Researcher: A phenylalanine in the target's C-terminal tail sits among the framework and loop side chains of a nanobody. The target is the phage tail assembly chaperone TAC from Eubacteriales.

Target sequence: MNKTFQWNGEKFYFSALEAETTRKFIPEATKTAKALEDYEKDVVGVGNLLSADDIIAECKIIDAFLDTILGEGAVEKMFKGYDLGERVAATQKLTHLNNAQVKEYGETASKGLFA

Starting nanobody: ELQLVESGGGLVQAGGSLTVSCAASGFTFRYGSIGWSRQAPGKERELVAAILLMGALEYADTVKGRFTISRDNAKNTLYLQMNSLKPEDTAMYYCAKRTVDGNELYVYWGQGTQVTVSG

Predicted complex (target, then binder):
């Protein structure tokens, strides 16, 4: 089981089946998605393009999730500046790692979501 | 108020293809966990496919390689393209979205669309 998350040469311990990670991952991911959806609905406005300030705000929402999951200070090591696309890609990679670890144990990460 | 409305179900012959859709209102799909589950008569509801945080994809092993989940954020619509359909795929197909209200996690469900595969 691969327990190493990597981004831009930085390595972080990650274990989806540890109790602390299990307790945090789905609730924090759900809260993060909700915060991004609410920001785009309430601040950006549906159908509008993201301004530079909107990009920074959404990066910070994602950064809070990543620091919660990977440890305080992880984001500072992972990223140089505010690139929303990079944060989306890194978060997608972490979600895939979580799913792969759960599946290796014999479960799917989304089973409880839609059962 | 959040609503999910499935459509596109029907009768199709084995080996055929079908696309089901889920129209959402009251929120946008872009980031959150959304997907498809199905329930055949006498069986428990099971995951078919999901788009998880930031677009991470998950498929049930029984549909992998045959089904494709996708979304159109401009239309606020989730899709499931089903190819190489088998009689075992016969089920009610439900759209679902995970979200949070305060501190409580929720799953919102649509009413479902029936897919029947003959032959």
């Amino acid at each position: 089981m691969n327990k190493t998350f990597q981004w831009n040469g930085e390595k972080f311990y990650f274990s989806a089946l540890e109790a602390e990670t299990t307790r945090k991952f789905i609730p924090e991911a759900t809260k993060t998605a909700k915060a991004l959806e609410d920001y785009e609905k309430d601040v950006v406005g549906v159908g509008n393009l993201l301004s530079a300030d909107d990009i920074i705000a959404e990066c910070k929402i994602i950064d809070a999730f990543l620091d919660t999951i990977l440890g305080e200070g992880a984001v500072e090591k992972m990223f140089k500046g505010y690139d929303l696309g990079e944060r989306v890609a890194a978060t997608q990679k972490l979600t895939h790692l979580n799913n792969a670890q759960v599946k290796e144990y014999g479960e799917t990460a989304s089973k409880g979501l839609f059962a | 108020e959040l609503q999910l409305v499935e459509s596109g179900g029907g009768l199709v012959q084995a080996g055929g293809s079908l696309t089901v859709s889920c129209a959402a209102s009251g929120f946008t799909f872009r980031y959150g966990s959304i997907g498809w589950s199905r329930q055949a008569p006498g069986k428990e509801r099971e995951l078919v496919a999901a788009i998880l945080l930031m677009g991470a994809l998950e498929y049930a092993d029984t549909v992998k390689g045959r089904f494709t989940i996708s979304r159109d954020n401009a239309k606020n619509t989730l899709y499931l393209q089903m190819n190489s359909l088998k009689p075992e795929d016969t089920a009610m197909y439900y759209c679902a979205k995970r979200t949070v209200d305060g501190n409580e996690l929720y799953v919102y469900w649509g009413q479902g669309t029936q897919v029947t595969v003959s032959g």

Modeller: That residue is target F114, numbering each chain sequentially rather than by an antibody scheme. The structures, and every verdict on whether binding rises, falls or holds, are computed rather than measured. Each variant is compared with the reference, the best design so far.

Researcher: Binder R30, in CDR1, forms a salt bridge with target E40. Is the nanobody a worse binder after R30L?

Modeller: Yes, it is predicted to bind far worse. No reliable pose emerges, so the new contacts are unknown, but leucine cannot replace the charge pair, which probably matters.

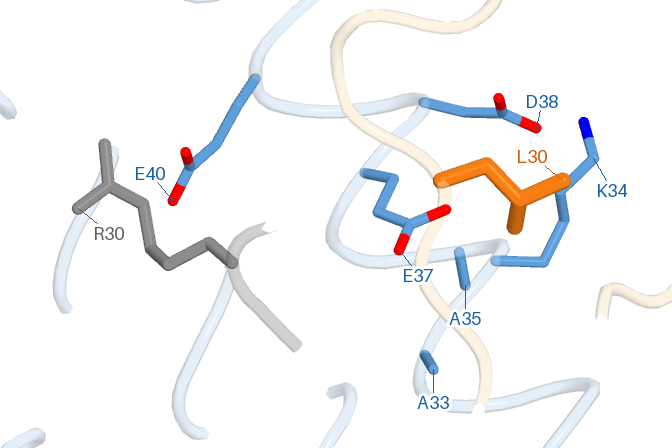
R30L laid onto the reference pose near target E37 and E40, with the old side chain gray, the new one orange and target residues blue. These views use one predicted model apiece and draw its polar contacts as dashes; a bond that most other predictions lack is treated as absent in the text.

Researcher: Binder G32, in CDR1, hydrogen-bonds to target E37 through its backbone. Is the G32A variant tighter or looser?

Modeller: Tighter in the prediction, and it becomes the reference. Alanine only grazes target E37, and binder Y31 loses its contact with target A33 and its hydrogen bond to E40. However, binder T28 now hydrogen-bonds to the target's E37 backbone and rests against E40 and K41. Alanine is less flexible than glycine and may settle the loop in a better position.

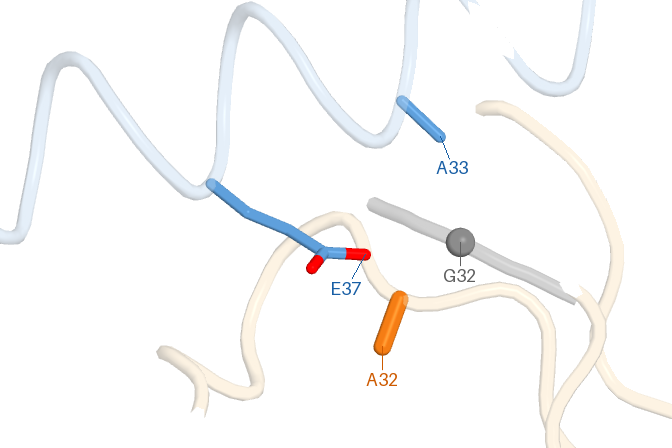
G32A beside target A33 and E37.

Researcher: Binder T99, in CDR3, lightly touches target T30 and K34. Is the T99Y variant a stronger binder?

Modeller: No, it is predicted to be much weaker. Tyrosine just brushes target T30. Binder V100 loses target K34, and binder T28 trades packing against target K41 for E37. The ring may disturb the loop's shape.

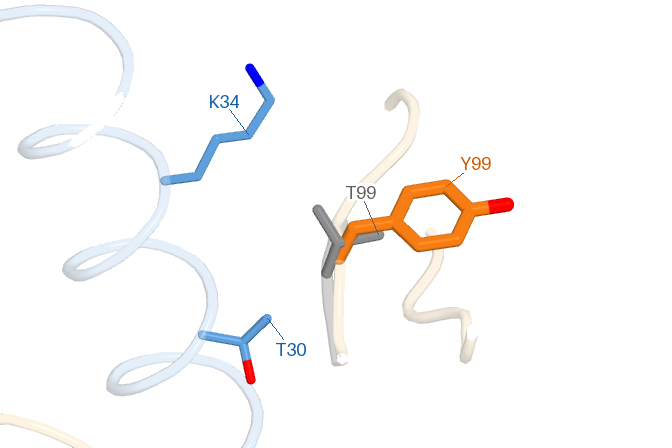
T99Y with target T30 and K34.

Researcher: Does T99L, at that same lightly touching position, bind less well than the reference?

Modeller: Yes, far less well, as modelled. Leucine also skims target T30, and binder T28 makes the same trade. The contacts don't explain so large a drop, though both results suggest that the loop needs threonine's small, beta-branched shape.

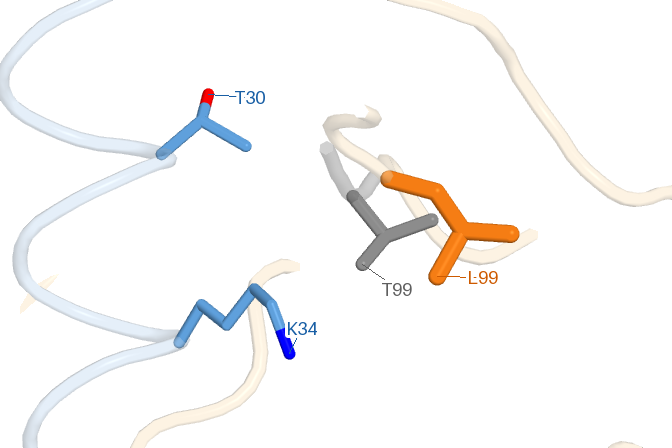
T99L with target T30 and K34.

Researcher: Binder A96, in CDR3, lies against target F114. Is A96E a good or a bad idea for binding?

Modeller: A bad idea; predicted binding drops sharply. Glutamate finds no stable contact. Binder L47 also loses target F114, binder R30 stops packing against target E40, and binder D61 loses its salt bridge to target K103. A charge is probably poorly tolerated in the nonpolar pocket around the phenyl ring.

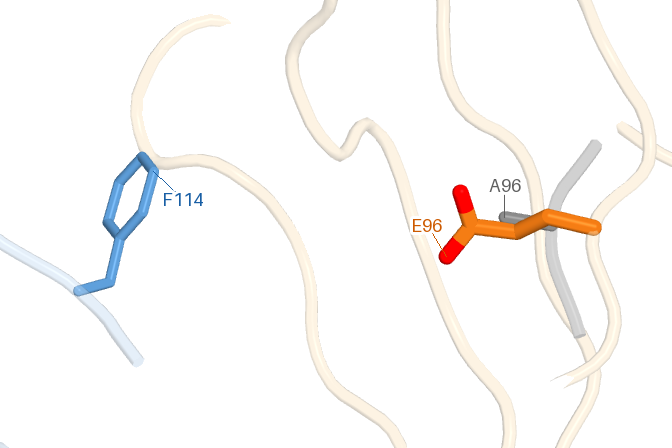
A96E beside target F114.

Researcher: In the reference, binder R30 both packs against target E40 and pairs with its charge. Is R30S bad news for binding?

Modeller: Yes, computed binding suffers badly, and no dependable pose is found. Serine is polar, but presumably lacks the reach and charge needed.

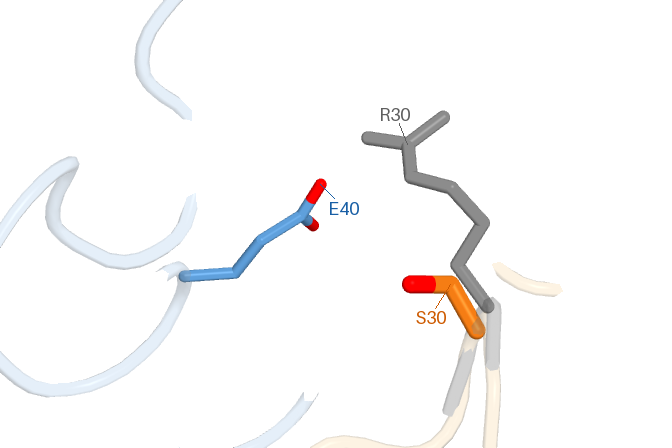
R30S laid onto the reference pose near target E40.

Researcher: Is the nanobody a worse binder after R30E, which replaces that same partner of target E40?

Modeller: Yes, it is expected to bind far worse, again with an uncertain pose. Glutamate would likely repel target E40, but since leucine and serine also fare poorly, the shared problem seems to be losing arginine's salt bridge.

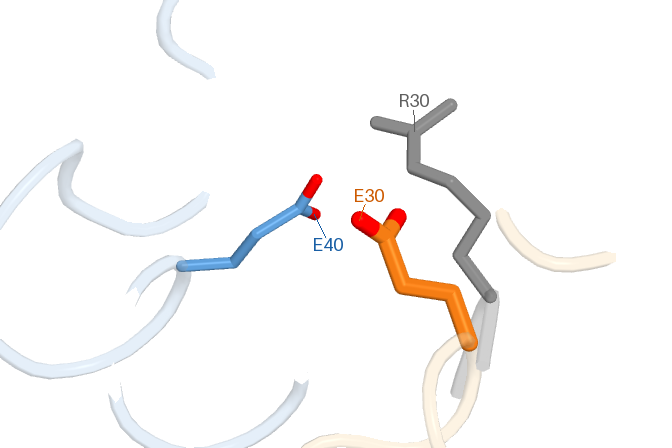
R30E laid onto the reference pose near target E40.

Researcher: Binder L53, in CDR2, nestles among target A29, A33, F65 and T91. Is the L53W variant tighter or looser?

Modeller: Neither; predicted affinity roughly matches the reference, so leucine stays. Tryptophan keeps those contacts and adds target F25, T32, L36 and T95, while binder F27 reaches target E37. But binder Y31 loses target E40, and binder D61 loses target K103. The gains and losses may cancel.

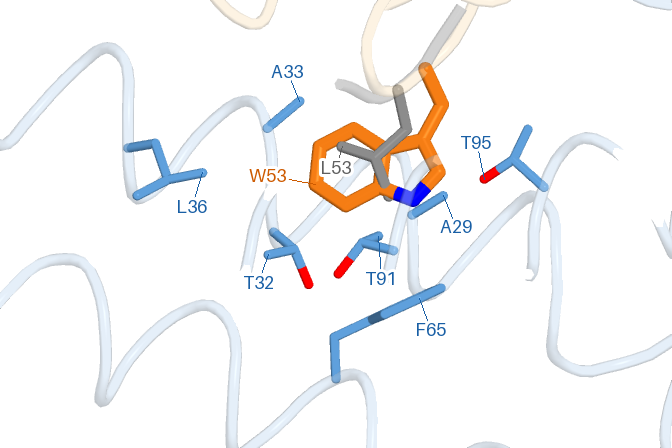
L53W among target A29, T32, A33, L36, F65, T91 and T95.

Researcher: Next door, binder M54 touches target I62, V88, T91 and Q92, with a backbone hydrogen bond to Q92. Is the M54W variant stronger?

Modeller: No, it is modelled as much weaker. Tryptophan keeps the hydrogen bond and reaches target T32 and L36, but loses V88. Binder L53 comes off target F65, and CDR1 packs less against target E40 and K41. The rigid ring probably fits poorly where flexible methionine can adapt.

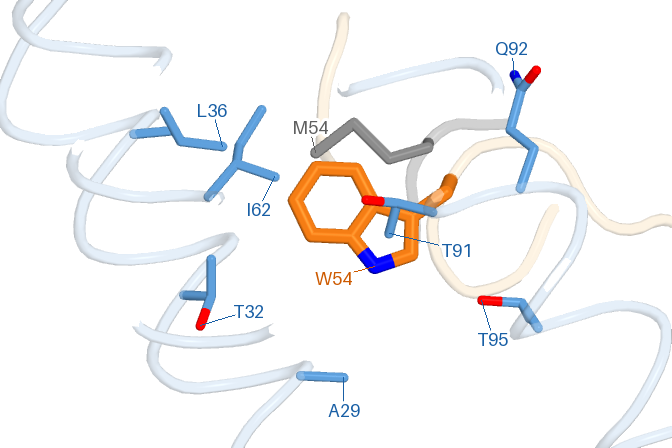
M54W among target T32, L36, I62, T91 and Q92.

Researcher: Binder Y59, in CDR2, has no lasting contact with the target. Does the Y59Q variant bind less well?

Modeller: No, about as well by prediction, and the reference is unchanged. Glutamine makes no lasting contact either, which likely explains the tolerance, although binder R30 loses its packing against target E40.

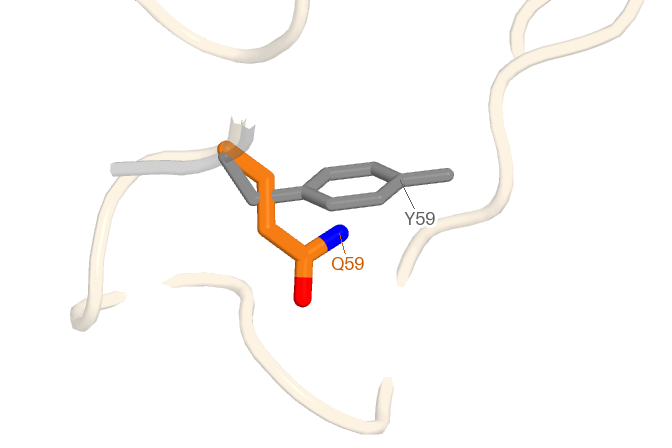
Y59Q, with no target residue close enough to draw.

Researcher: Back to binder L53, among target A29, A33, F65 and T91. Is L53F a good or a bad idea?

Modeller: A good idea; predicted affinity rises, and L53F joins G32A in the reference. Phenylalanine retains all four contacts and adds target T32. It seems to fill this largely nonpolar hollow without the losses elsewhere that accompany tryptophan.

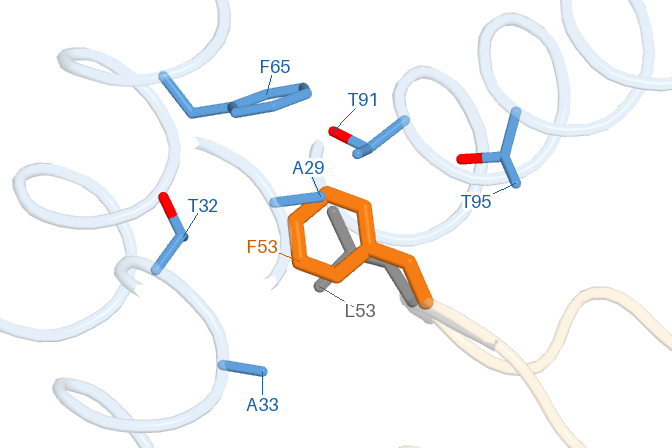
L53F among target A29, T32, A33, F65 and T91.

Researcher: Binder A56, in CDR2, sits against target T95 and H96. Is A56L bad news?

Modeller: Yes, predicted binding suffers. The pose shifts, with leucine meeting target F25, I26, T95 and N98. Its CDR2 neighbours gain contacts, but binder T28 loses target K41 and its hydrogen bond to E37, and binder L47 loses target S110. The extra bulk probably pushes the nanobody into a poorer position.

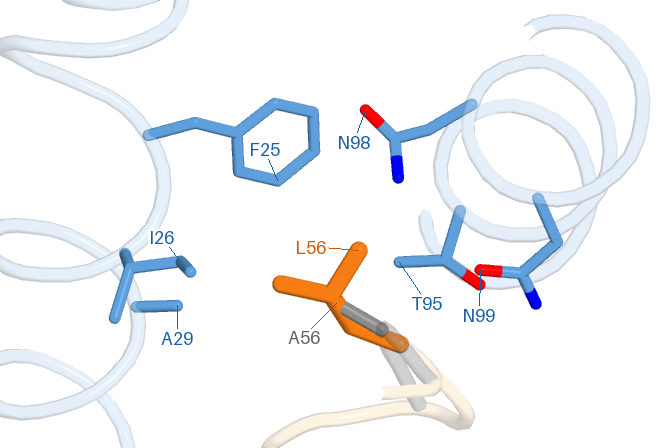
A56L near target F25, I26, T95 and N98, with the old binder laid onto the new pose.

Researcher: Binder S33, in CDR1, only grazes target E37. Is the S33I variant a stronger binder?

Modeller: Yes, it is predicted to be stronger, and the mutation is carried into the reference. Isoleucine rests against target A33, plausibly giving that small nonpolar helix residue a better partner than serine.

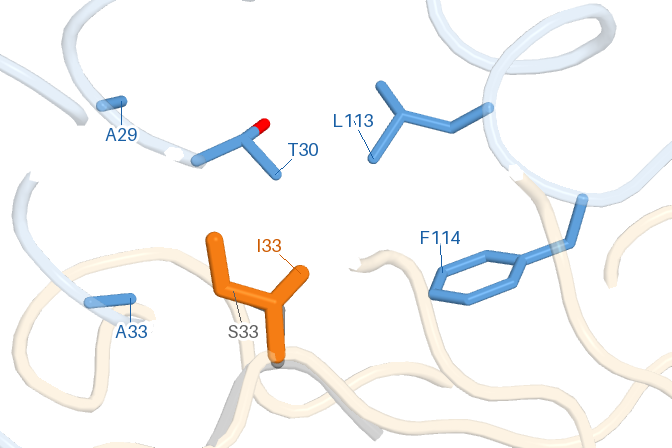
Binder S33I near target A29, T30, A33, L113 and F114.

Researcher: Binder Y31, in CDR1, lies against target L36, E40 and E58 and hydrogen-bonds to E58. Is the nanobody worse after Y31R?

Modeller: Yes, computed binding is worse. Arginine keeps target L36 and forms salt bridges with both glutamates, while binder M54 trades packing against target Q92 for L36. The new charge pairs apparently do not make up for the ring's packing, perhaps because charged groups are costly to strip of water.

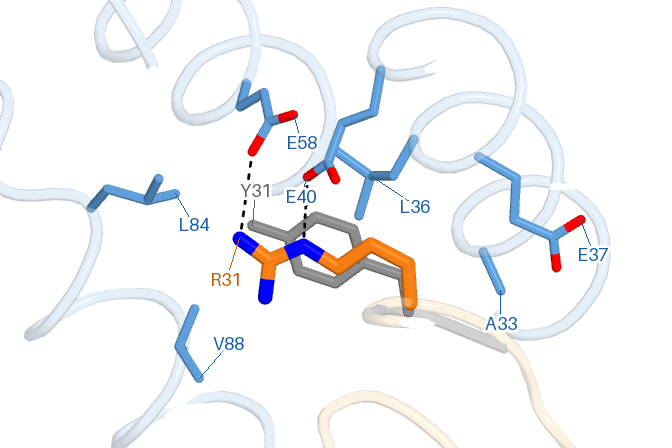
Y31R near target L36, E40 and E58.

Researcher: The binder's own E58, in CDR2, brushes target N99 and S110. Is the E58L variant tighter or looser?

Modeller: Neither; modelled affinity is about the same, and the mutation is not kept. Leucine settles against target S110, and binder R98 exchanges target T30 for F114. This position is probably too peripheral to contribute much.

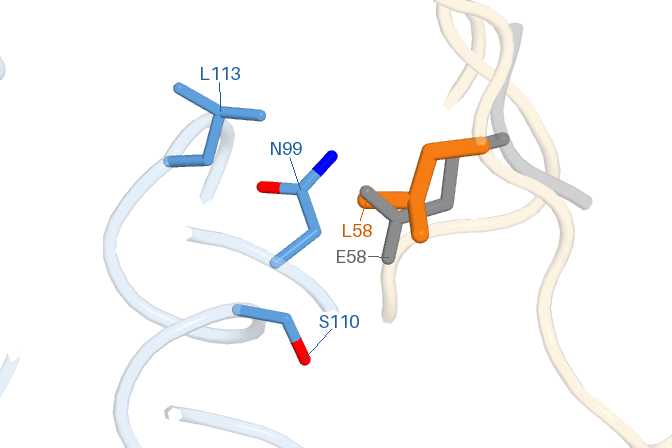
Binder E58L near target N99, S110 and L113.

Researcher: Binder I33 now touches target A33. Is the I33F variant stronger?

Modeller: No, it is predicted to be weaker. Phenylalanine contacts target L113 instead. Binder R98 and V100 both lose target T30, and R98 loses its hydrogen bond to the target's G112 backbone. The ring likely crowds CDR3 where isoleucine fits.

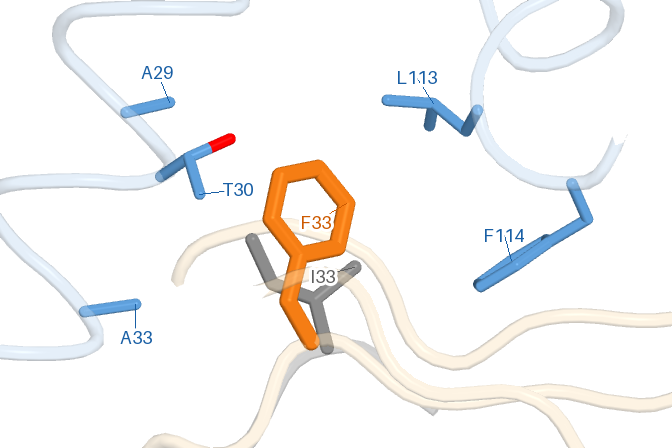
Binder I33F near target T30, A33, L113 and F114.

Researcher: Which design is best overall?

Modeller: The one carrying G32A, S33I and L53F. It is predicted to bind far better than the start, with a confidently modelled interface.

Its sequence: ELQLVESGGGLVQAGGSLTVSCAASGFTFRYAIIGWSRQAPGKERELVAAILFMGALEYADTVKGRFTISRDNAKNTLYLQMNSLKPEDTAMYYCAKRTVDGNELYVYWGQGTQVTVSG

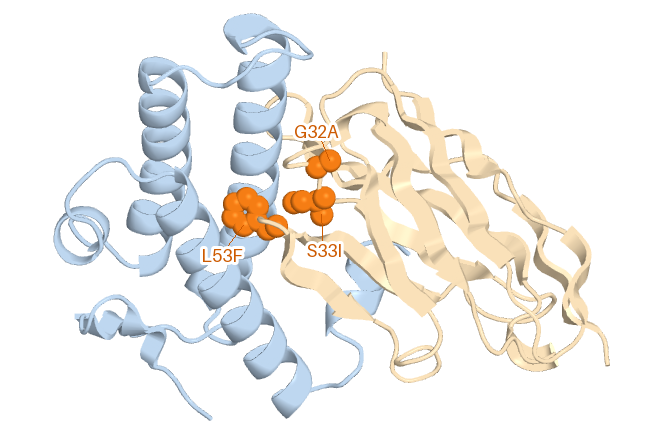
The whole final complex, with the target pale blue, the binder pale orange and the side chains that differ from the start as orange spheres.

Researcher: What does this target want from a binder?

Modeller: The predictions favor an uncharged pocket for target F114, built from binder L47, A50, A96, V107 and W109, with binder R98 holding the adjacent target backbone. On the acidic patch, they favor binder R30 paired with target E40 and binder Y31 bonded to target E58, alongside the salt bridge from binder K97 to target E37.

Against the target's helices, they favor nonpolar binder side chains of matched size: isoleucine at 33, phenylalanine at 53 and methionine at 54. Small residues do best at the binder's A32, A56 and T99.

They argue against replacing binder R30, swapping the Y31 ring for arginine, putting glutamate at 96, or adding further bulk at 33, 54, 56 or 99. Extra contacts alone do not ensure better predicted binding, especially when they cost contacts elsewhere.